Binder design against a bacterial cupredoxin family copper-binding protein

The target is a cupredoxin family copper-binding protein from bacteria.

Target sequence: MSILPGTLRGSLLALALGAAAASCFSERSTVTPPEEDLCTGPARADVVVIRNFSFQPAQLRVSPGTRVTWVNCDTDPHTSTADAGGWDSPLLGSGAVFSRTFDRTGSFAYHCEPHPFMTASVVVE

Starting minibinder sequence: DFLYFYKRFKDKKYGRYLYITAKYIAGMPTGRERRRYKERTYRAMRRNPKYRRLARFFKRYFLA

Backbone model:
């Protein structure tokens, strides 16, 4: 409780704002952004990042019932298109997302339609 | 033309890809955007050794 300098703190509080001060100040300098950006945030178990003409990761492993999200982090447009015809996203511009829930176990290969050399899979196990 | 690409490669998959790609490129609004897209696509394709022959044709057809 060094709070006893509270009278002093009271004055500083009225000024600082309070308490935007040194100790909290160090903690404030580590403040996390208010919203997570799927393109710049940490890797997520349910997200495929489309970047540099690739799906990242190229093999995504999830449990049944997972809603998988693709986010296009390239400036070029891309799709997520199942090889066997189970899904076909619209053309995704930069920053656009597409999601699909995978309920059945199995390995589901897919590609980008305009870039069929971009290949990947979702493994549901 | 799909027939042109199909006959050239004797592989429906590559013929279909080239036809779809030509349509995507033709739909772009400017020559600058078309050129940038062609170059980026070529560089990405050549990173995959499986597609080396297709990448060479892509370069000759789209980037000549």
């Amino acid at each position: 409780m060094s709070i006893l300098p509270g009278t002093l703190r009271g004055s500083l509080l009225a000024l600082a704002l309070g308490a935007a001060a040194a100790s909290c100040f160090s903690e404030r300098s580590t403040v996390t952004p208010p919203e997570e950006d799927l393109c710049t945030g940490p890797a997520r178990a349910d997200v495929v990042v489309i970047r540099n003409f690739s799906f990242q990761p190229a093999q995504l492993r999830v449990s049944p019932g997972t809603r998988v999200t693709w986010v296009n982090c390239d400036t070029d447009p891309h799709t997520s298109t199942a090889d066997a015809g189970g899904w076909d996203s619209p053309l995704l511009g930069s920053g656009a997302v597409f999601s699909r829930t995978f309920d059945r176990t199995g390995s589901f290969a897919y590609h980008c339609e305009p870039h069929p050399f971009m290949t990947a899979s979702v493994v549901v196990e | 033309d799909f027939l042109y690409f199909y006959k050239r490669f004797k592989d429906k998959k590559y013929g279909r890809y080239l036809y779809i790609t030509a349509k995507y490129i033709a739909g772009m609004p400017t020559g600058r955007e078309r050129r940038r897209y062609k170059e980026r696509t070529y560089r990405a394709m050549r990173r995959n050794p499986k597609y080396r022959r297709l990448a060479r044709f892509f370069k000759r057809y789209f980037l000549a």

All structures and binding outcomes here are computed predictions, not laboratory measurements.

What happens when the binder's Ala44, in helix 3, is changed to Gly? Computed binding goes up. The starting design has no reliable pose, whereas this variant settles with Gly44 just grazing the target's Asn52 and Phe53. Removing the methyl group may let the helix approach more closely. The variant becomes the template, the best design so far, on which the next trial builds.

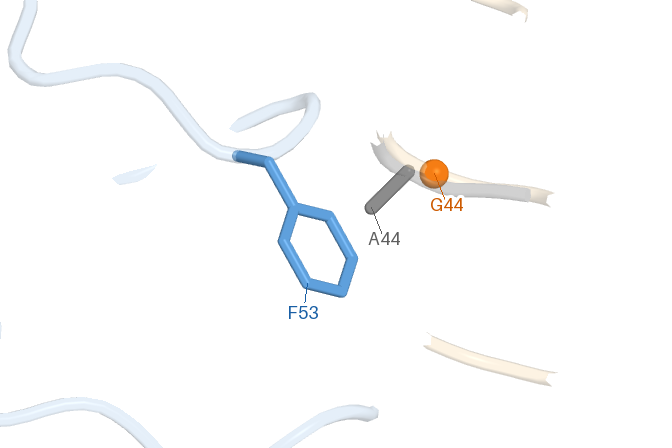
Ala44 to Gly beside target Phe53, with the old side chain in gray, the new in orange and the target's residues in blue. The close-ups each come from a single predicted structure, whose polar contacts are dashed; only those that persist from model to model count as bonds in the text.

How does the template respond to Tyr37 to Phe in helix 3, together with Leu54 to Tyr in helix 4? The pair is predicted to be deleterious. In the template, Tyr37 hydrogen-bonds to the backbone of target Pro114 and rests on His115, while Leu54 lies against target Phe117. The variant has no dependable pose. Either the lost hydroxyl at 37 or the added bulk at 54 could be responsible, and neither replacement is kept.

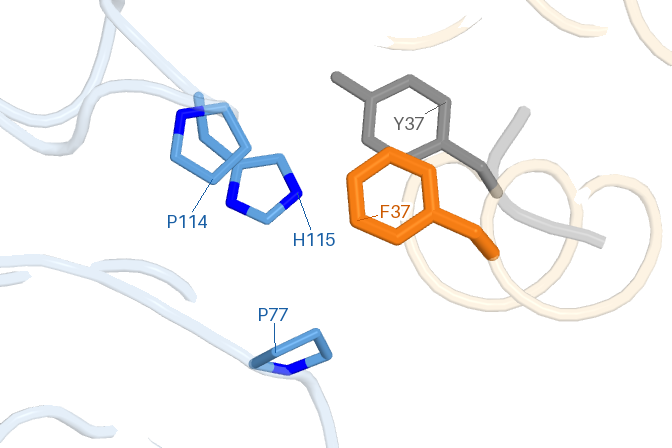
Tyr37 to Phe, with target Pro77, Pro114 and His115.

What about Thr41 to Ile, in helix 3? Predicted affinity is lower, so the template stands. Thr41 sits against the target's His115 and Phe117, but with Ile there the binder finds no clear placement. The larger side chain may fit poorly in this arrangement, though the contacts do not establish a cause.

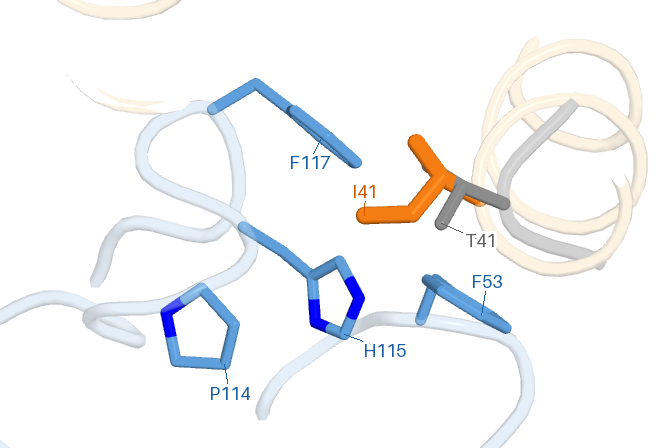
Thr41 to Ile overlaid on the template's pose, with target Phe53, Pro114, His115 and Phe117.

What follows from Tyr17 to Ala, in helix 2? The replacement is predicted to be beneficial and is carried forward. Tyr17 lay against target Pro116 and Phe117, while Ala17 meets Pro114 and Pro116 in a shifted pose. The binder's Lys13, Tyr14 and Arg16 gain contact with the target's His111, Pro116 and Glu113, respectively. Meanwhile, binder Ile20 leaves target Pro116, Tyr24 leaves target Pro114, and Tyr37 loses its hydrogen bond to that proline's backbone. Removing the aromatic ring plausibly lets helix 2 reseat itself on this loop.

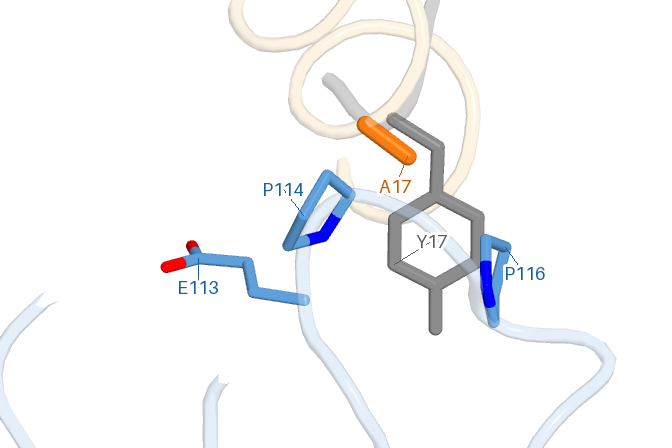
Tyr17 to Ala, with target Glu113, Pro114 and Pro116.

How does Lys13 to Asp, also in helix 2, fare? Computed binding goes down sharply, and Lys13 stays. Its long side chain lay along the target's His111 and Pro116, whereas Asp13 makes no lasting contact. Binder Tyr14 also loses target Pro116, and binder Thr41 loses target Phe53. Aspartate probably lacks the reach, and its negative charge may be unwelcome near target Glu113.

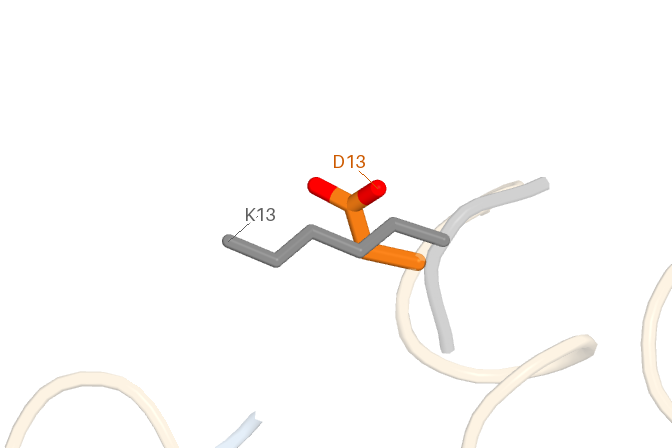
Lys13 to Asp, with no target residue close enough to be drawn.

What is the effect of Tyr51 to Arg, in the loop after helix 3? It is predicted to be severely damaging and is not adopted. Tyr51 hydrogen-bonds to the backbone of target Pro116 and nestles against Pro116 and Phe117. With Arg, no reliable pose emerges. Arginine can donate hydrogen bonds, but a flexible, charged side chain is probably a poor substitute for a ring on this nonpolar patch.

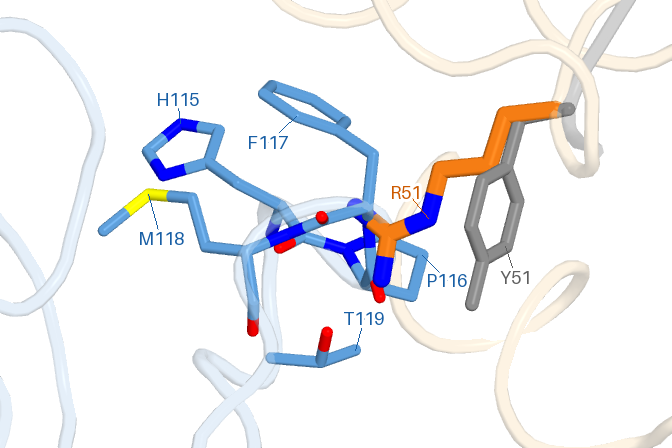
Tyr51 to Arg overlaid on the template's pose, with target His115, Pro116, Phe117, Met118 and Thr119.

Suppose helix 3 receives both Arg40 to His and Met45 to Ile. What happens? Predicted affinity is much lower, and the template is unchanged. Arg40 leans on target Phe53 and forms salt bridges with Asp74 and Asp76, while Met45 contacts target Phe117. The variant's placement is uncertain. Histidine is shorter and mostly uncharged, and isoleucine is less flexible than methionine, so either could cause the loss.

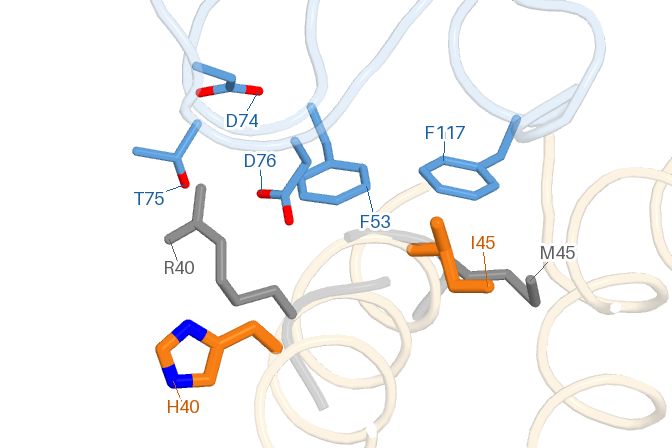
Arg40 to His and Met45 to Ile overlaid on the template's pose, with target Phe53, Asp74, Thr75, Asp76 and Phe117.

What comes of pairing Lys13 to Ser with Asn48 to Thr, in the loop after helix 3? Together they are predicted to be strongly deleterious, and both are dropped. The template's Lys13 contacts target His111 and Pro116, and its Asn48 only brushes target Phe117. The variant has no convincing pose. Serine is short, like the aspartate tried earlier, so lost reach is a plausible cause, but Thr48 may contribute.

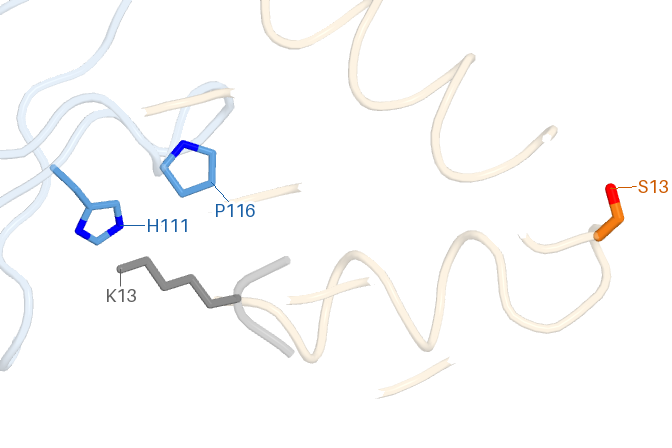
Lys13 to Ser overlaid on the template's pose, with target His111 and Pro116.

How does Tyr51 to Asn compare with the template? Computed binding goes down steeply, so Tyr51 remains. Its hydrogen bond to the target's Pro116 backbone and its packing against Pro116 and Phe117 give way to an unsettled pose. Since both long, charged Arg and short, neutral Asn fare badly, the position seems to need tyrosine's ring, its well-placed hydroxyl, or both.

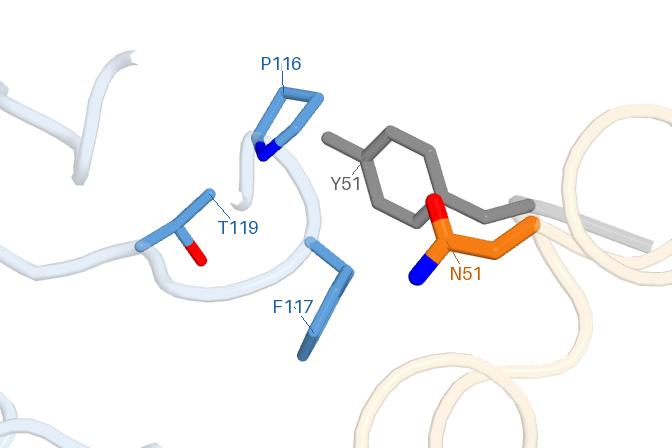
Tyr51 to Asn overlaid on the template's pose, with target Pro116, Phe117 and Thr119.

What if Ile20 to Gln, in helix 2, accompanies Tyr37 to Ala? The combination is predicted to be highly damaging and is discarded. Ile20 rests on target Glu113 and Pro114. Tyr37, in the current pose, lies against target Asp76 and His115 and hydrogen-bonds to the histidine. The variant lacks a reliable pose. One replacement makes a nonpolar contact polar and the other removes a ring and hydroxyl, and their effects cannot be separated.

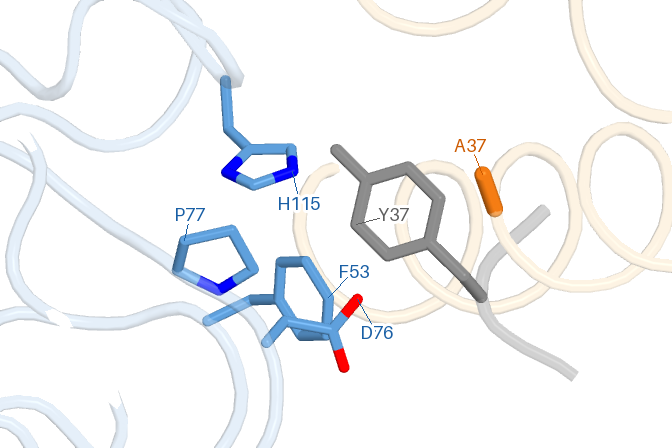
Tyr37 to Ala, with target Phe53, Asp76, Pro77 and His115.

What does Arg36 to Tyr do in helix 3? Predicted affinity is lower, and Arg36 is retained. It hydrogen-bonds to target Thr75, whereas Tyr36 holds no steady contact. Binder Thr21 also loses a hydrogen bond to the target's Pro114 backbone, and binder Arg40 loses its salt bridge with target Asp74. A flexible, positive side chain seems better suited to this acidic stretch.

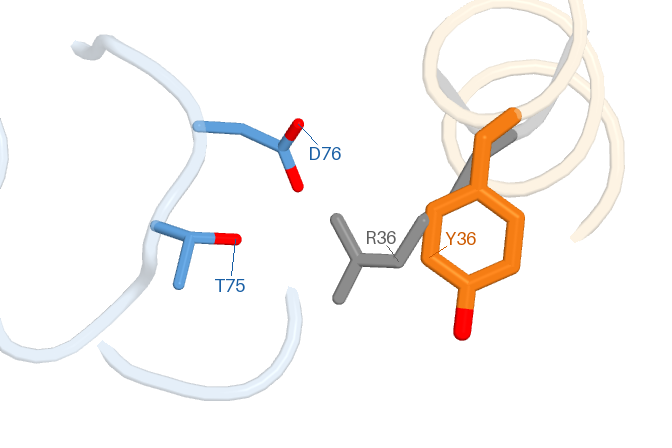
Arg36 to Tyr, with target Thr75 and Asp76.

What is the result of Tyr24 to Trp, in helix 2, combined with Thr41 to Ile? The pair is predicted to be advantageous and enters the template. Tyr24 touched target Pro77, while the larger Trp24 lies against Leu91 and Pro114. Ile41 keeps threonine's contacts with target Phe53 and Phe117, now with a wholly nonpolar side chain. Binder Ile20 regains target Pro116, Tyr37 meets target Phe53, and Asn48 hydrogen-bonds to the target's Phe117 backbone. In exchange, the binder's Lys13, Tyr14 and Arg16 lose target His111, Pro116 and Glu113, respectively.

Ile41 alone lowered computed binding in an earlier template, so its effect may depend on the pose or on Trp24. Neither replacement can be given sole credit.

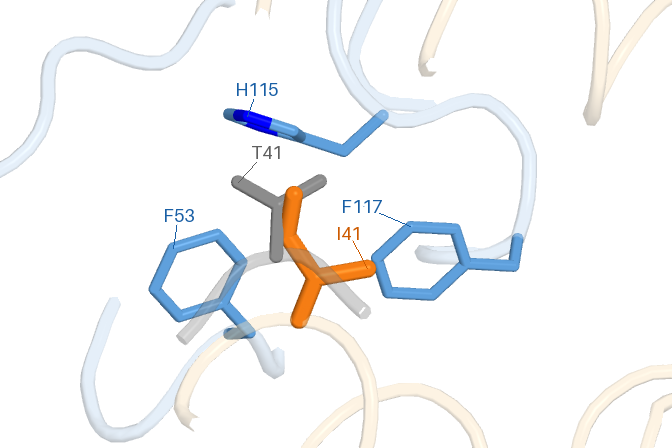
Thr41 to Ile, with target Phe53, His115 and Phe117.

How do Ile41 to Lys and Asn48 to His fare together? Computed binding goes down by a wide margin, and neither is kept. Lys41 trades the target's Phe53 and Phe117 for a salt bridge with Asp76 and a hydrogen bond to His115. His48 has no stable contact, whereas Asn48 hydrogen-bonded to target Thr119 and the Phe117 backbone. The pose shifts, bringing binder Lys13 onto target Pro116 and Arg16 into a salt bridge with target Glu113. Binder Ile20, Trp24 and Tyr37 lose target Pro116, Pro114 and Phe53, respectively. The new charge pairs apparently cannot repay the lost packing and hydrogen bonds.

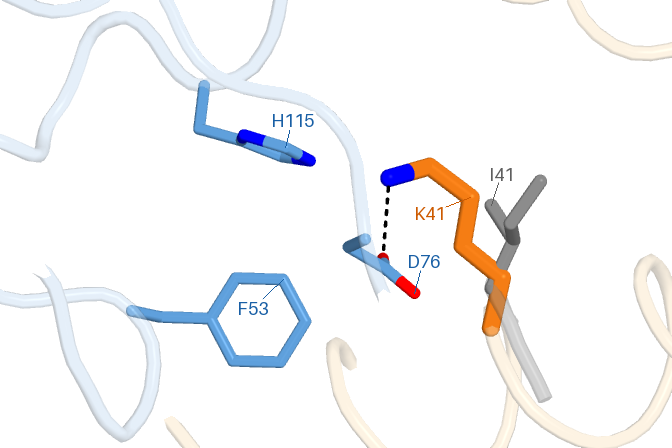
Ile41 to Lys, with target Phe53, Asp76 and His115.

What happens with Phe5 to Arg, in helix 1, plus Ala17 to Ile? Predicted affinity is higher, and both are carried forward. Position 5 makes no persistent target contact with either residue. Ala17 touched only target Pro116, while Ile17 also reaches Phe117. Isoleucine may add nonpolar contact without the awkward shape of the original tyrosine, although an indirect effect of Arg5 cannot be excluded.

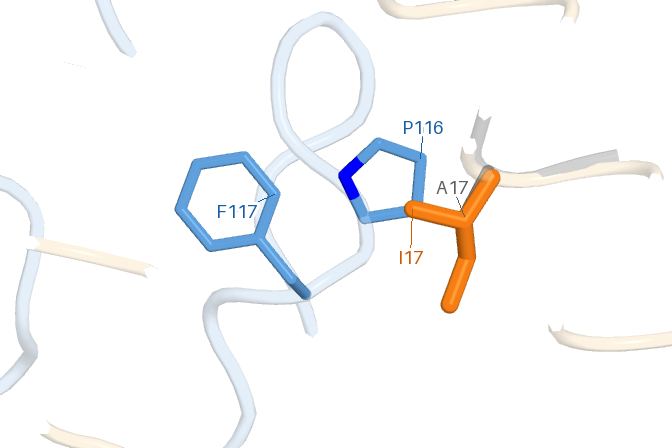
Ala17 to Ile, with target Pro116 and Phe117.

What about Trp24 to Phe together with Tyr37 to Phe? This is predicted to be very deleterious, leaving the template as it was. Trp24 spans target Leu91 and Pro114, and Tyr37 lies against target Phe53 and Asp76 while hydrogen-bonding to His115. No trustworthy pose remains. The smaller ring at 24 or the missing hydroxyl at 37 could explain it. Each trial altering Tyr37 has lowered computed binding, but always alongside another replacement.

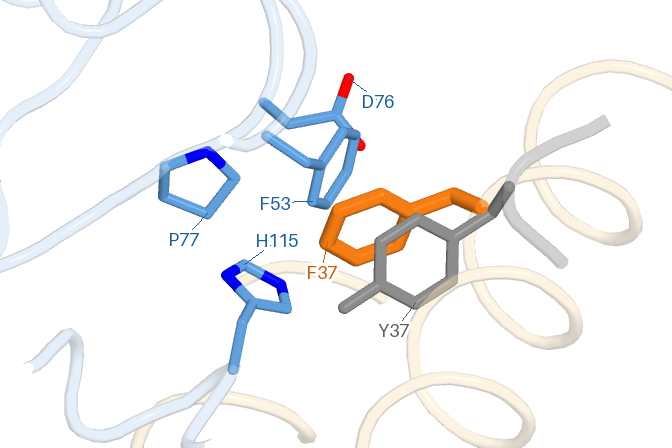
Tyr37 to Phe, with target Phe53, Asp76, Pro77 and His115.

What does Lys50 to Gln change, in the loop after helix 3? It is predicted to be neutral, and the template keeps Lys50. Both side chains only skim target Thr119, which suggests that the charge here matters little.

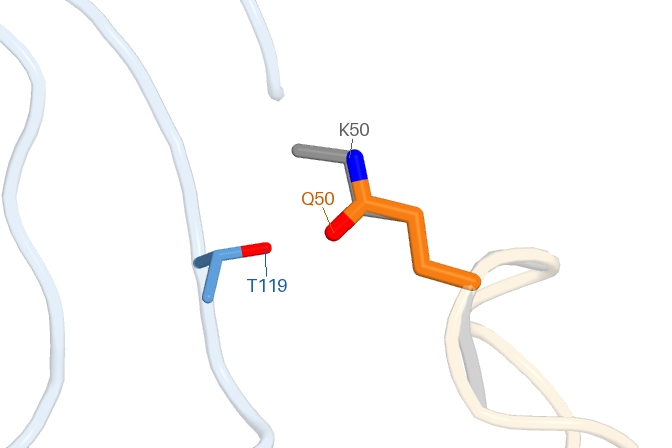
Lys50 to Gln, with target Thr119.

The best design overall differs from the start by Phe5 to Arg, Tyr17 to Ile, Tyr24 to Trp, Thr41 to Ile and Ala44 to Gly. Its predicted binding is far stronger, and its interface is modelled with confidence.

Final sequence: DFLYRYKRFKDKKYGRILYITAKWIAGMPTGRERRRYKERIYRGMRRNPKYRRLARFFKRYFLA

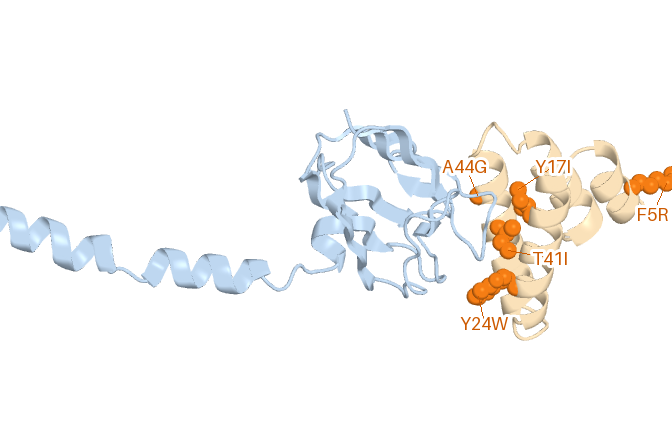
The final complex, with the target in pale blue, the binder in pale orange and the side chains that differ from the start as orange spheres.

The predictions favor a binder that covers the target's Phe53, Leu91, Pro114, Pro116 and Phe117 with nonpolar side chains. In the binder, Ile17 and Ile20 supply aliphatic contact from helix 2, with a broad ring at Trp24. Ile41 and Met45 do so from helix 3, where Gly44 is favored over Ala. Tyr51, against target Phe117, has particularly direct support, since both of its single replacements were predicted to be very damaging.

Around this patch, the predictions favor well-placed polar groups. Binder Tyr37 hydrogen-bonds to target His115, Arg40 pairs with target Asp76, Arg47 bonds to the target's Asn52 backbone, and Asn48 bonds to target Thr119 and the Phe117 backbone. Evidence for the individual importance of these residues is less direct. The predictions argue against trading nonpolar packing for charge, replacing Tyr51 with Arg or Asn and, at least in an earlier pose, shortening Lys13 or putting Tyr in place of Arg36.